The target is synaptonemal complex protein 3 from Laurasiatheria.

Target sequence: MFNIGDMRKVLQAKRKRFITNTNASLEVINQKLIGSRKKHQEKRLKHYHKYSQQFTTLFQEWDADVQKAKAQEERLAILFQEQRKIFQQARLAQIQKLKKMKTLYDEFLKSMEDLEKSHEYFLTNEESEFKQELASMHKKIMLDAQQQELAVVKKSLESLLF

Starting binder sequence: SEQLEEAMRKVRKIMKLLEKMMELLEEMKEDVDDMDDDDDSEEVKETIKKAMKQVRKLLKLFREYLDYLEDVYDDANN

A model of the two together, with the target as the first chain:
Amino acid sequence: MFNIGDMRKVLQAKRKRFITNTNASLEVINQKLIGSRKKHQEKRLKHYHKYSQQFTTLFQEWDADVQKAKAQEERLAILFQEQRKIFQQARLAQIQKLKKMKTLYDEFLKSMEDLEKSHEYFLTNEESEFKQELASMHKKIMLDAQQQELAVVKKSLESLLF
Amino acid sequence: SEQLEEAMRKVRKIMKLLEKMMELLEEMKEDVDDMDDDDDSEEVKETIKKAMKQVRKLLKLFREYLDYLEDVYDDANN
Repeated sequence: MFNIGDMRKVLQAKRKRFITNTNASLEVINQKLIGSRKKHQEKRLKHYHKYSQQFTTLFQEWDADVQKAKAQEERLAILFQEQRKIFQQARLAQIQKLKKMKTLYDEFLKSMEDLEKSHEYFLTNEESEFKQELASMHKKIMLDAQQQELAVVKKSLESLLF
Repeated sequence: SEQLEEAMRKVRKIMKLLEKMMELLEEMKEDVDDMDDDDDSEEVKETIKKAMKQVRKLLKLFREYLDYLEDVYDDANN
């Protein structure tokens, strides 16, 4: 992961050292120029200004790149949050459909029980196996709904990583 | 006779519930078909298809039972 804070510290240290060294150099030169020509002093100050301006331009470009990277990170975070929201809404709709299915199945089982109590019409052995298959299907649907809720949450978190 | 009519009403109610379950299963199948094909989505598709097959089997059996009850009712009213 790129760490902008670590790069800033290195850059600040370089800038501070450059200024300190440059100022020390100018002081030595200035002390050697006794009673002499302003021309030499102006030439050294011109070189210092040019170098300082180049350094300032470099840091401005680096800061712009850092700000662009921060803006890009922020946009990506917003996009991830929007995708998570859309995904959660789709999963809630699936959960609601599973709840509707459970309700319908429970109503079906209750209606089957009511039919058996009202009328002891036994169709065949197939109907007995059939009721067993229904109970098994009901249990599997209920277990899958519980596991699917966990899988949905887990997949939502993983989708944030692409 | 009254008991027979009540049984027929309950069988019709059961068939309506099964039809609603089929409709919901078809919606769930369409939702999964819109998802990316991977191992998890294929398992869900297979589960839905199995449930739809069982609901169709149930609908057929209750239609046969309803037909039987209707025949008994017609014979009792002759």

All structures and binding effects described here come from computational prediction, not from laboratory measurement.

## Step 1: K10Q/L17I/L18N/L58F

Binder Lys10 hydrogen-bonds to the target's Ser118 and Asp114 backbone. Binder Leu17 and Leu18 lie against target Phe108, which Leu58 only grazes. The variant is a far poorer predicted binder and is dropped. It cannot be placed reliably; polar Asn18 beside an aromatic ring is one possible cause.

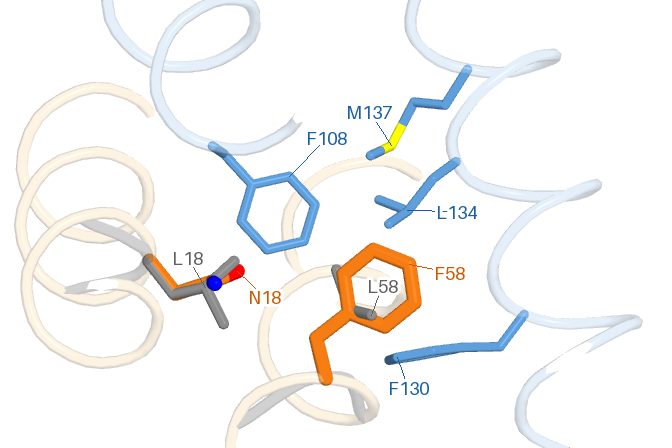
L58F and L18N, overlaid on the earlier pose near target Phe108, Phe130 and Leu134, with old side chains gray, new ones orange and target residues blue. Here and below, any dashes link polar atoms that lie close in one sampled model; the text goes by what most predictions agree on, which may be fewer bonds.

## Step 2: A7S/K13Q/L17Y/L18M

Binder Ala7 touches target His119, Lys13 brushes target Ser111, and Leu17 and Leu18 share target Phe108. These edits are predicted to weaken binding greatly, so the starting design stays. No dependable pose emerges. Reshaping both leucines may spoil the fit around Phe108, though neither edit is tested alone.

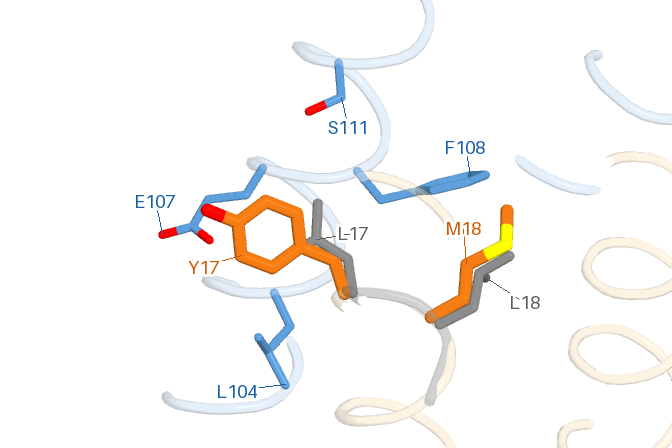
L17Y and L18M, overlaid on the earlier pose near target Leu104, Glu107 and Phe108.

## Step 3: Q3A/I14A/L61I

Binder Ile14 nestles among the target's Phe108, Ser111, Met112 and Leu115, while Gln3 skims target His119 and Leu61 meets target Phe130. The set is predicted to be highly deleterious and is discarded. The binder's placement becomes uncertain, plausibly because alanine leaves the hydrophobic patch under position 14 unfilled.

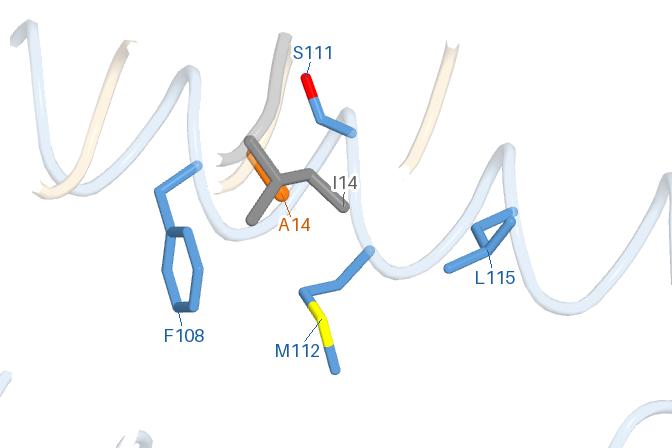
I14A, overlaid on the earlier pose among target Phe108, Ser111, Met112 and Leu115.

## Step 4: Q3A/K50S/Q54A/L61I

Binder Gln3 and Leu61 start as in step 3, Gln54 rests on target Met137, and Lys50 has no lasting partner. This variant is a better predicted binder and becomes the best design so far.

The pose shifts. Binder Ala3 reaches target Phe122, Ala54 meets target Glu149 and Val152, Ile61 meets target Ile141 and Asp144, and Thr47 gains target Ser156 and Leu160. Smaller side chains at 50 and 54 may let the second helix settle closer. Since Q3A and L61I are tolerated here, I14A becomes the main suspect in step 3.

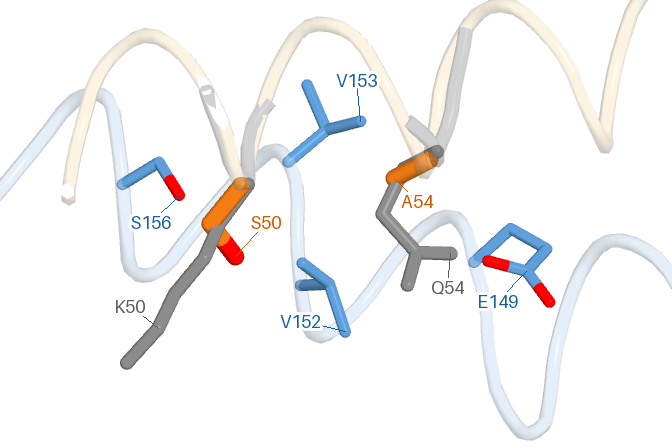
Q54A and K50S near target Glu149, Val152 and Ser156, with the old binder overlaid on the new pose.

## Step 5: K10L/L17I/A76E

Binder Lys10 now leans on target Leu115 and Ser118, Leu17 covers target Glu107 and Phe108, and Ala76 makes no consistent contact. Together the edits are predicted to strengthen binding, and all are kept.

Binder Leu10 sits against target Asp114 and Leu115, and Ile17 adds target Leu104. Binder Glu76 hydrogen-bonds to target Ser128 and touches Phe130. Both the nonpolar coverage and the new polar contact could contribute.

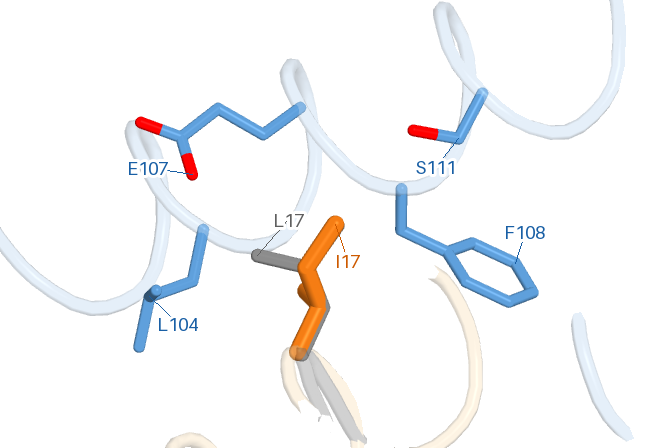
L17I beside target Leu104, Glu107 and Phe108.

## Step 6: A3N

Binder Ala3 rests against target Phe122. The edit is predicted to be harmful and is not kept. Asn3 only skims the target's Ser118, Tyr121 and Phe122, and binder Ala54, Ile61 and Tyr65 also lose contacts. A polar amide probably suits this aromatic surface less well than a methyl group.

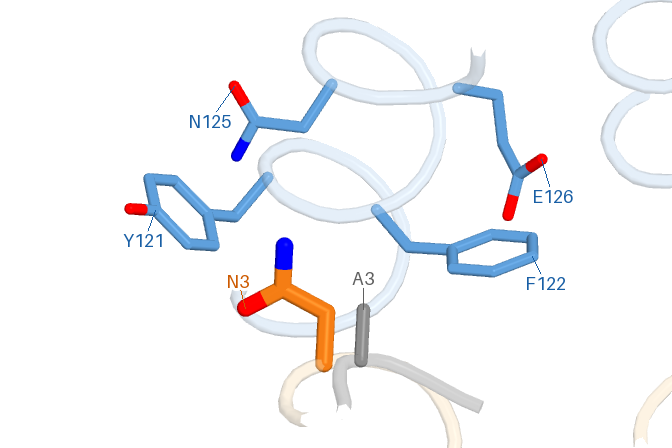
A3N near target Tyr121, Phe122 and Glu126.

## Step 7: K20R/T47S/Y68E

Binder Lys20 touches target Leu104, and Thr47 touches target Ser156 and Leu160. Binder Tyr68 spans target Glu133, Leu134 and Met137, hydrogen-bonding to the Leu134 backbone. The result is a poorer predicted binder, which is set aside.

Arg20 keeps its partner and Ser47 gains a hydrogen bond to target Ser159, but Glu68 retains only target Met137. Losing the tyrosine's ring and hydroxyl likely outweighs the gain.

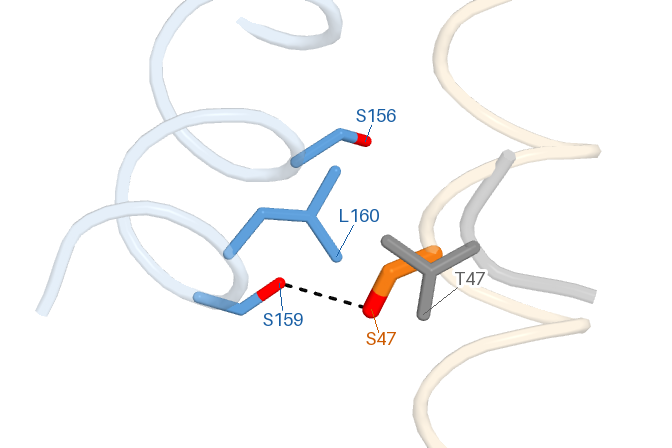
T47S beside target Ser156, Ser159 and Leu160.

## Step 8: A7R/E27R/I61V

Binder Ala7 lightly touches target Leu115 and Ser118, Glu27 grazes target Lys97, and Ile61 lies on target Ile141 and Asp144. Binding is predicted to weaken sharply, and the edits are rejected. With no trustworthy pose, the cause is open: Arg27 might repel target Lys97, or Val61 might fall short of its partners.

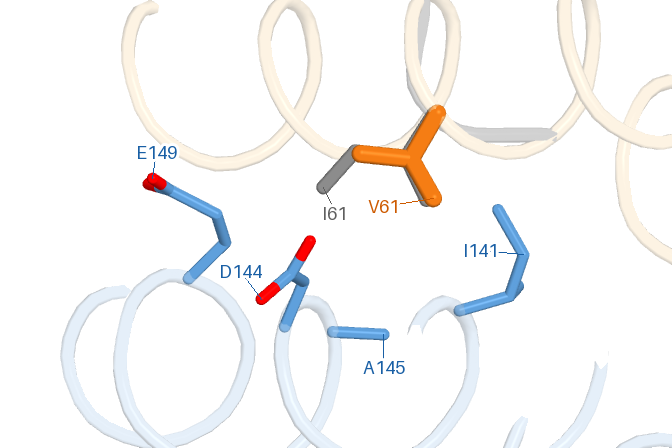
I61V, overlaid on the earlier pose near target Ile141 and Asp144.

## Step 9: L24V

Binder Leu24 sits among the target's Lys97, Lys100 and Met101. Valine is predicted to be deleterious here, so leucine stays. Val24 touches the same residues, and the contacts do not explain the difference.

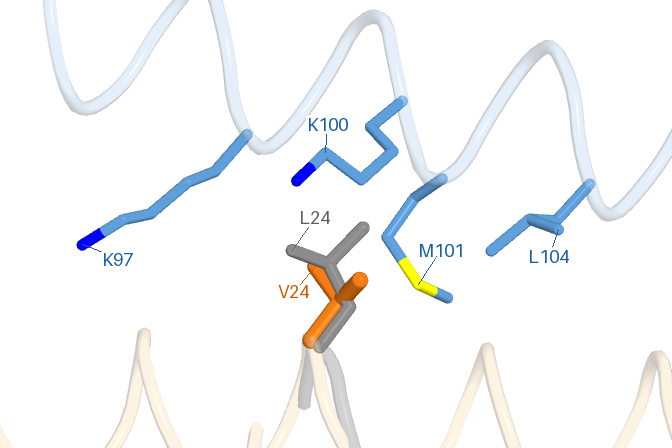
L24V among target Lys97, Lys100 and Met101.

## Step 10: A7V/I14Y/L58H

Binder Ala7 is near target Leu115, Ile14 fills the patch between target Phe108 and Leu115, and Leu58 lies on target Ala145 and Glu149. The combination is predicted to be very harmful and is abandoned. The docking is unreliable. Tyrosine may be too bulky for position 14, although the other edits could share responsibility.

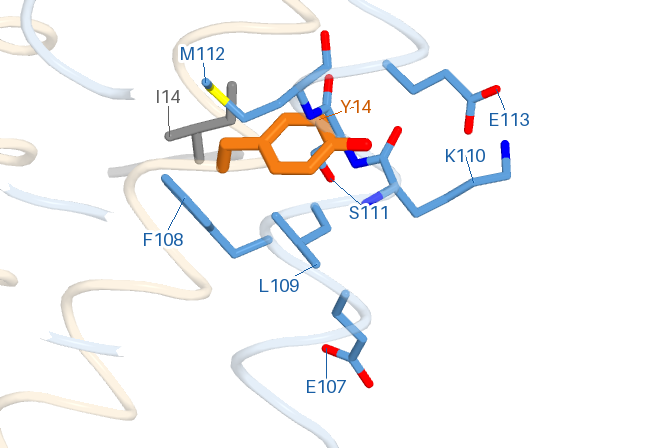
I14Y, overlaid on the earlier pose near target Phe108, Ser111 and Met112.

## Step 11: L10Y

Binder Leu10 contacts target Asp114 and Leu115. Tyrosine makes a poorer predicted binder and is not adopted. It keeps both partners and adds target Ser118, so the contacts offer no clear reason for the loss.

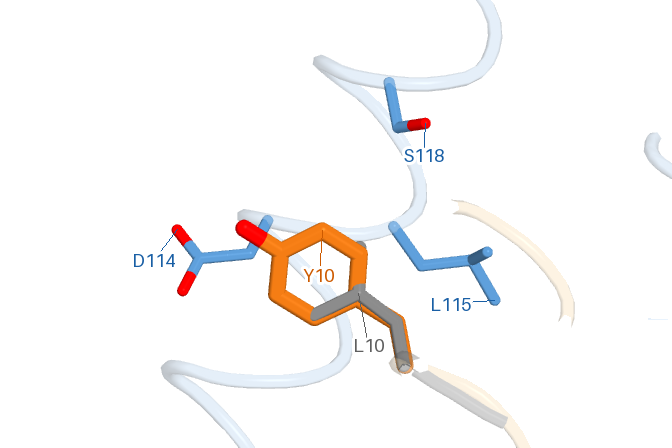
L10Y beside target Asp114, Leu115 and Ser118.

## Step 12: V72M

Binder Val72 leans on target Phe130. The swap is predicted to weaken binding, and valine remains. Met72 reaches target Leu134 as well, so lost contact is not the explanation; holding a longer, flexible chain in place may cost more than it returns.

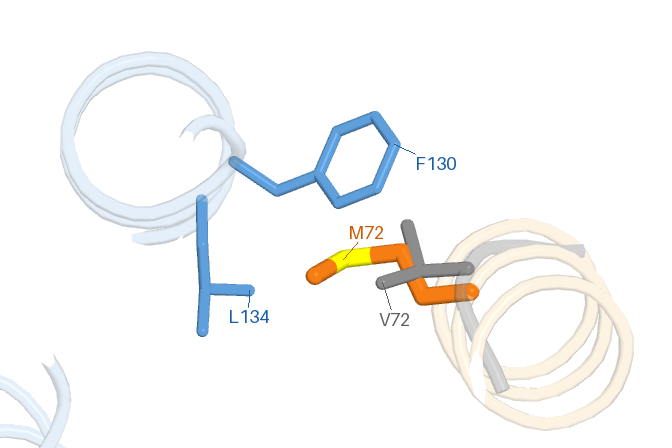
V72M beside target Phe130 and Leu134.

## Step 13: A7W/I17M/M21V

Binder Ala7 brushes target Leu115 and Ser118, Ile17 covers target Leu104, Glu107 and Phe108, and Met21 touches target Met101 and Leu104. This is a much poorer predicted binder, and it is discarded. Its position on the target is unresolved. Rigid tryptophan may crowd its site, or valine may lack the reach of Met21.

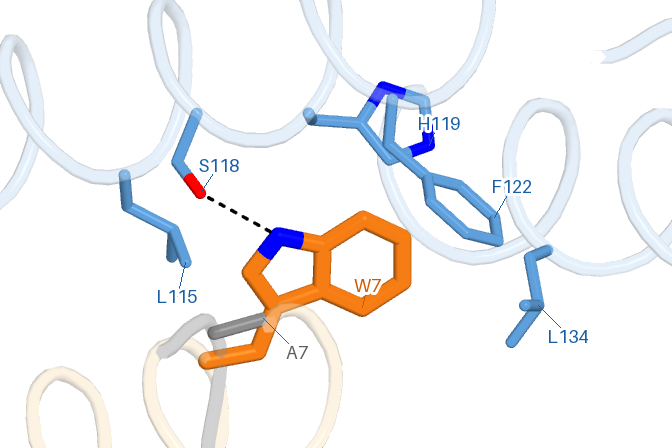
A7W near target Leu115, Ser118, His119 and Phe122.

## Step 14: I14M/M21L/F62L

Binder Ile14 occupies its hydrophobic patch, Met21 meets target Met101 and Leu104, and Phe62 bridges target Phe108, Met112, Ile141 and Ala145. The edits are predicted to be strongly deleterious and are not carried forward.

Met14 keeps the same neighbours, but Leu21 loses target Leu104 and Leu62 holds only target Phe108. A new hydrogen bond from binder Tyr65 to target His119 apparently cannot offset the thinner hydrophobic core.

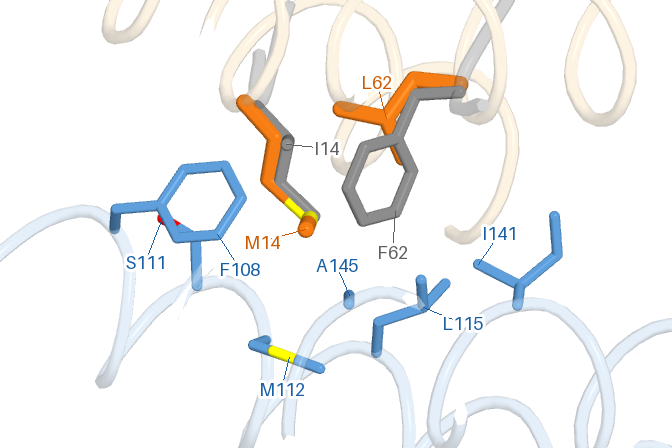
I14M and F62L among target Phe108, Met112, Leu115, Ile141 and Ala145.

## Step 15: A7M

Binder Ala7 makes only glancing contact with target Leu115 and Ser118. Methionine is predicted to be beneficial, and this variant becomes the best design so far.

Met7 extends across the target's Leu115, Ser118, His119, Phe122 and Leu134. Binder Ala3 also gains target Tyr121 and Glu126, and Leu69 gains target Leu134. A flexible nonpolar chain seems to fill space that alanine leaves empty. Serine, arginine, valine and tryptophan appear here only alongside other edits, so their own effects remain unknown.

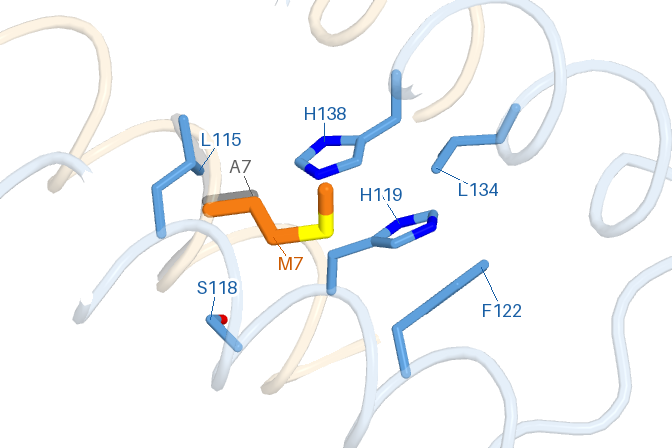
A7M among target Leu115, Ser118, His119, Phe122 and Leu134.

## Step 16: V44K/K49E/S50E

Binder Val44 grazes target Leu160, Ser50 grazes target Val152 and Ser156, and Lys49 has no regular partner. The edits are predicted to be roughly neutral and are not retained. Lys44 and Glu50 touch the target only lightly and Glu49 stays free, so these peripheral positions probably have room for charge.

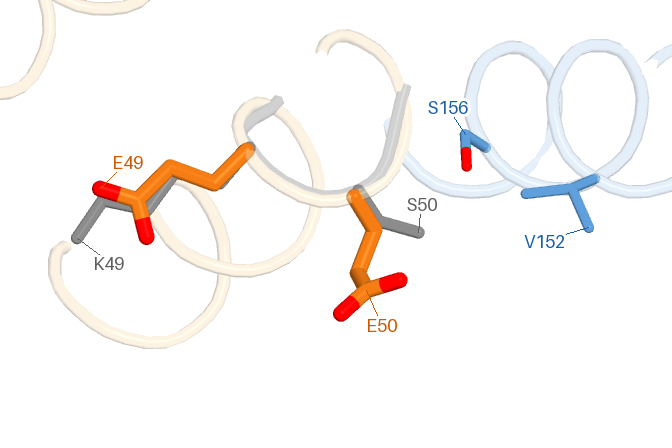
S50E and K49E near target Val152 and Ser156.

## Step 17: L24V

Binder Leu24 still contacts target Lys97, Lys100 and Met101, now in a design carrying Met7. This time valine is predicted to be about harmless, but with no clear gain, leucine stays. Val24 keeps those partners, and binder Glu27 settles against target Lys97. Taken with step 9, this suggests that valine offers no advantage and that its cost may depend on the rest of the design.

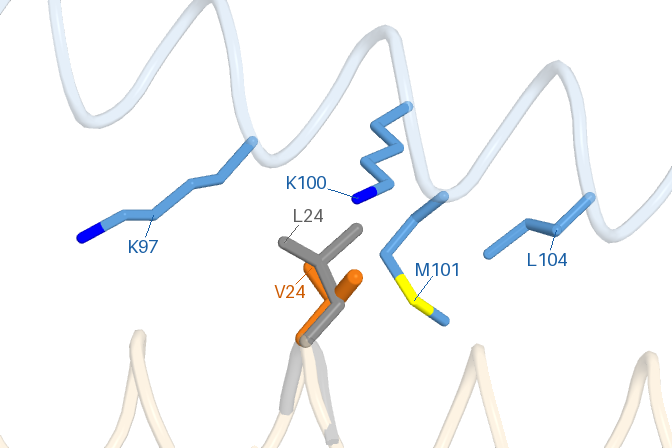
L24V beside target Lys97, Lys100, Met101 and Leu104.

## Step 18: F62Y

Binder Phe62 links target Phe108 and Met112 with Ile141 and Ala145. Adding a hydroxyl is predicted to weaken binding, so phenylalanine is retained. Tyr62 keeps only target Phe108, as Leu62 did in step 14. The site appears to need both the shape of the ring and a nonpolar tip.

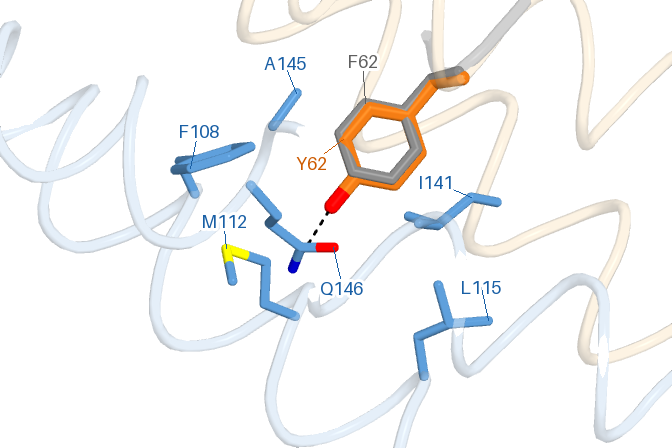
F62Y among target Phe108, Met112, Ile141 and Ala145.

## Step 19: L24Q/S50Y/E64D

Binder Leu24 lies on target Lys97, Lys100 and Met101, while Ser50 skims target Val152 and Ser156, and Glu64 skims target Met137. The variant is a far poorer predicted binder and is dropped.

Gln24 loses target Lys97, Tyr50 only brushes target Val152, and Asp64 has no stable contact. The hydrogen bond from binder Glu76 to target Ser128 also disappears. Polar glutamine may suit the nonpolar site at 24 poorly, but its effect is not isolated.

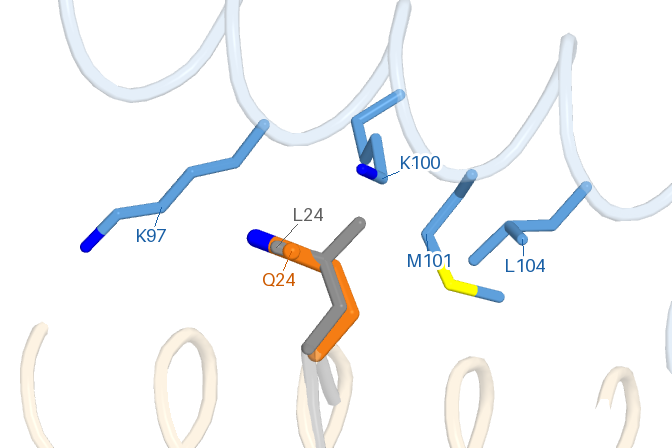
L24Q near target Lys97, Lys100 and Met101.

## What the predictions favor

The best design overall comes from step 15 and carries Q3A/A7M/K10L/L17I/K50S/Q54A/L61I/A76E. It is a far better predicted binder than the start, with a confidently modelled interface.

Final sequence: SEALEEMMRLVRKIMKILEKMMELLEEMKEDVDDMDDDDDSEEVKETIKSAMKAVRKLLKIFREYLDYLEDVYDDENN

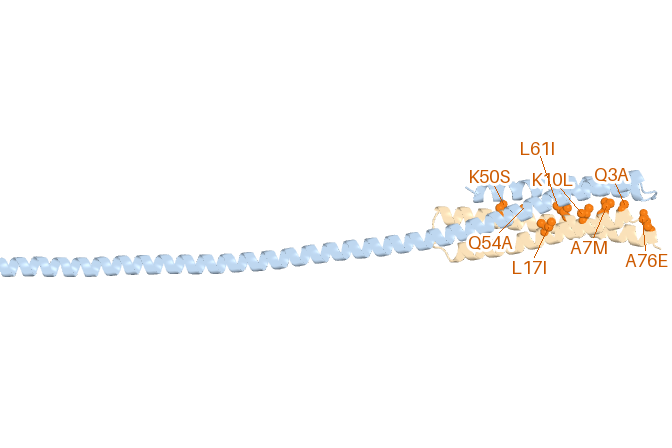
The whole final complex, with the target pale blue, the binder pale orange and side chains that differ from the start as orange spheres.

The predictions favor a nonpolar stripe along the binder's first helix, covering the target from Met101 through Phe108 and Leu115 to Phe122. That means alanine at 3, methionine at 7, and well-fitted hydrophobic residues at Leu10, Ile14, Ile17, Leu18, Met21 and Leu24. Binder Asp31 finishes the stripe with a salt bridge to target Lys97.

On the second helix, they favor Phe62 bridging target Phe108 and Ile141, Ile61 beside it, small Ala54 and compact Val72. Binder Tyr65 and Tyr68 pair ring contacts with hydrogen bonds to target His138 and the Leu134 backbone, while Glu76 bonds to target Ser128. Binder positions 44, 49 and 50 appear to tolerate charge.

Single edits argue against asparagine at 3, tyrosine at 10 or 62, and methionine at 72. Combined edits suggest, less firmly, avoiding a much smaller or larger residue at 14, shorter ones at 21, polar ones at 18 or 24, and loss of the ring at 68. Extra reach is predicted to help at position 7, but touching more of the target is not enough on its own.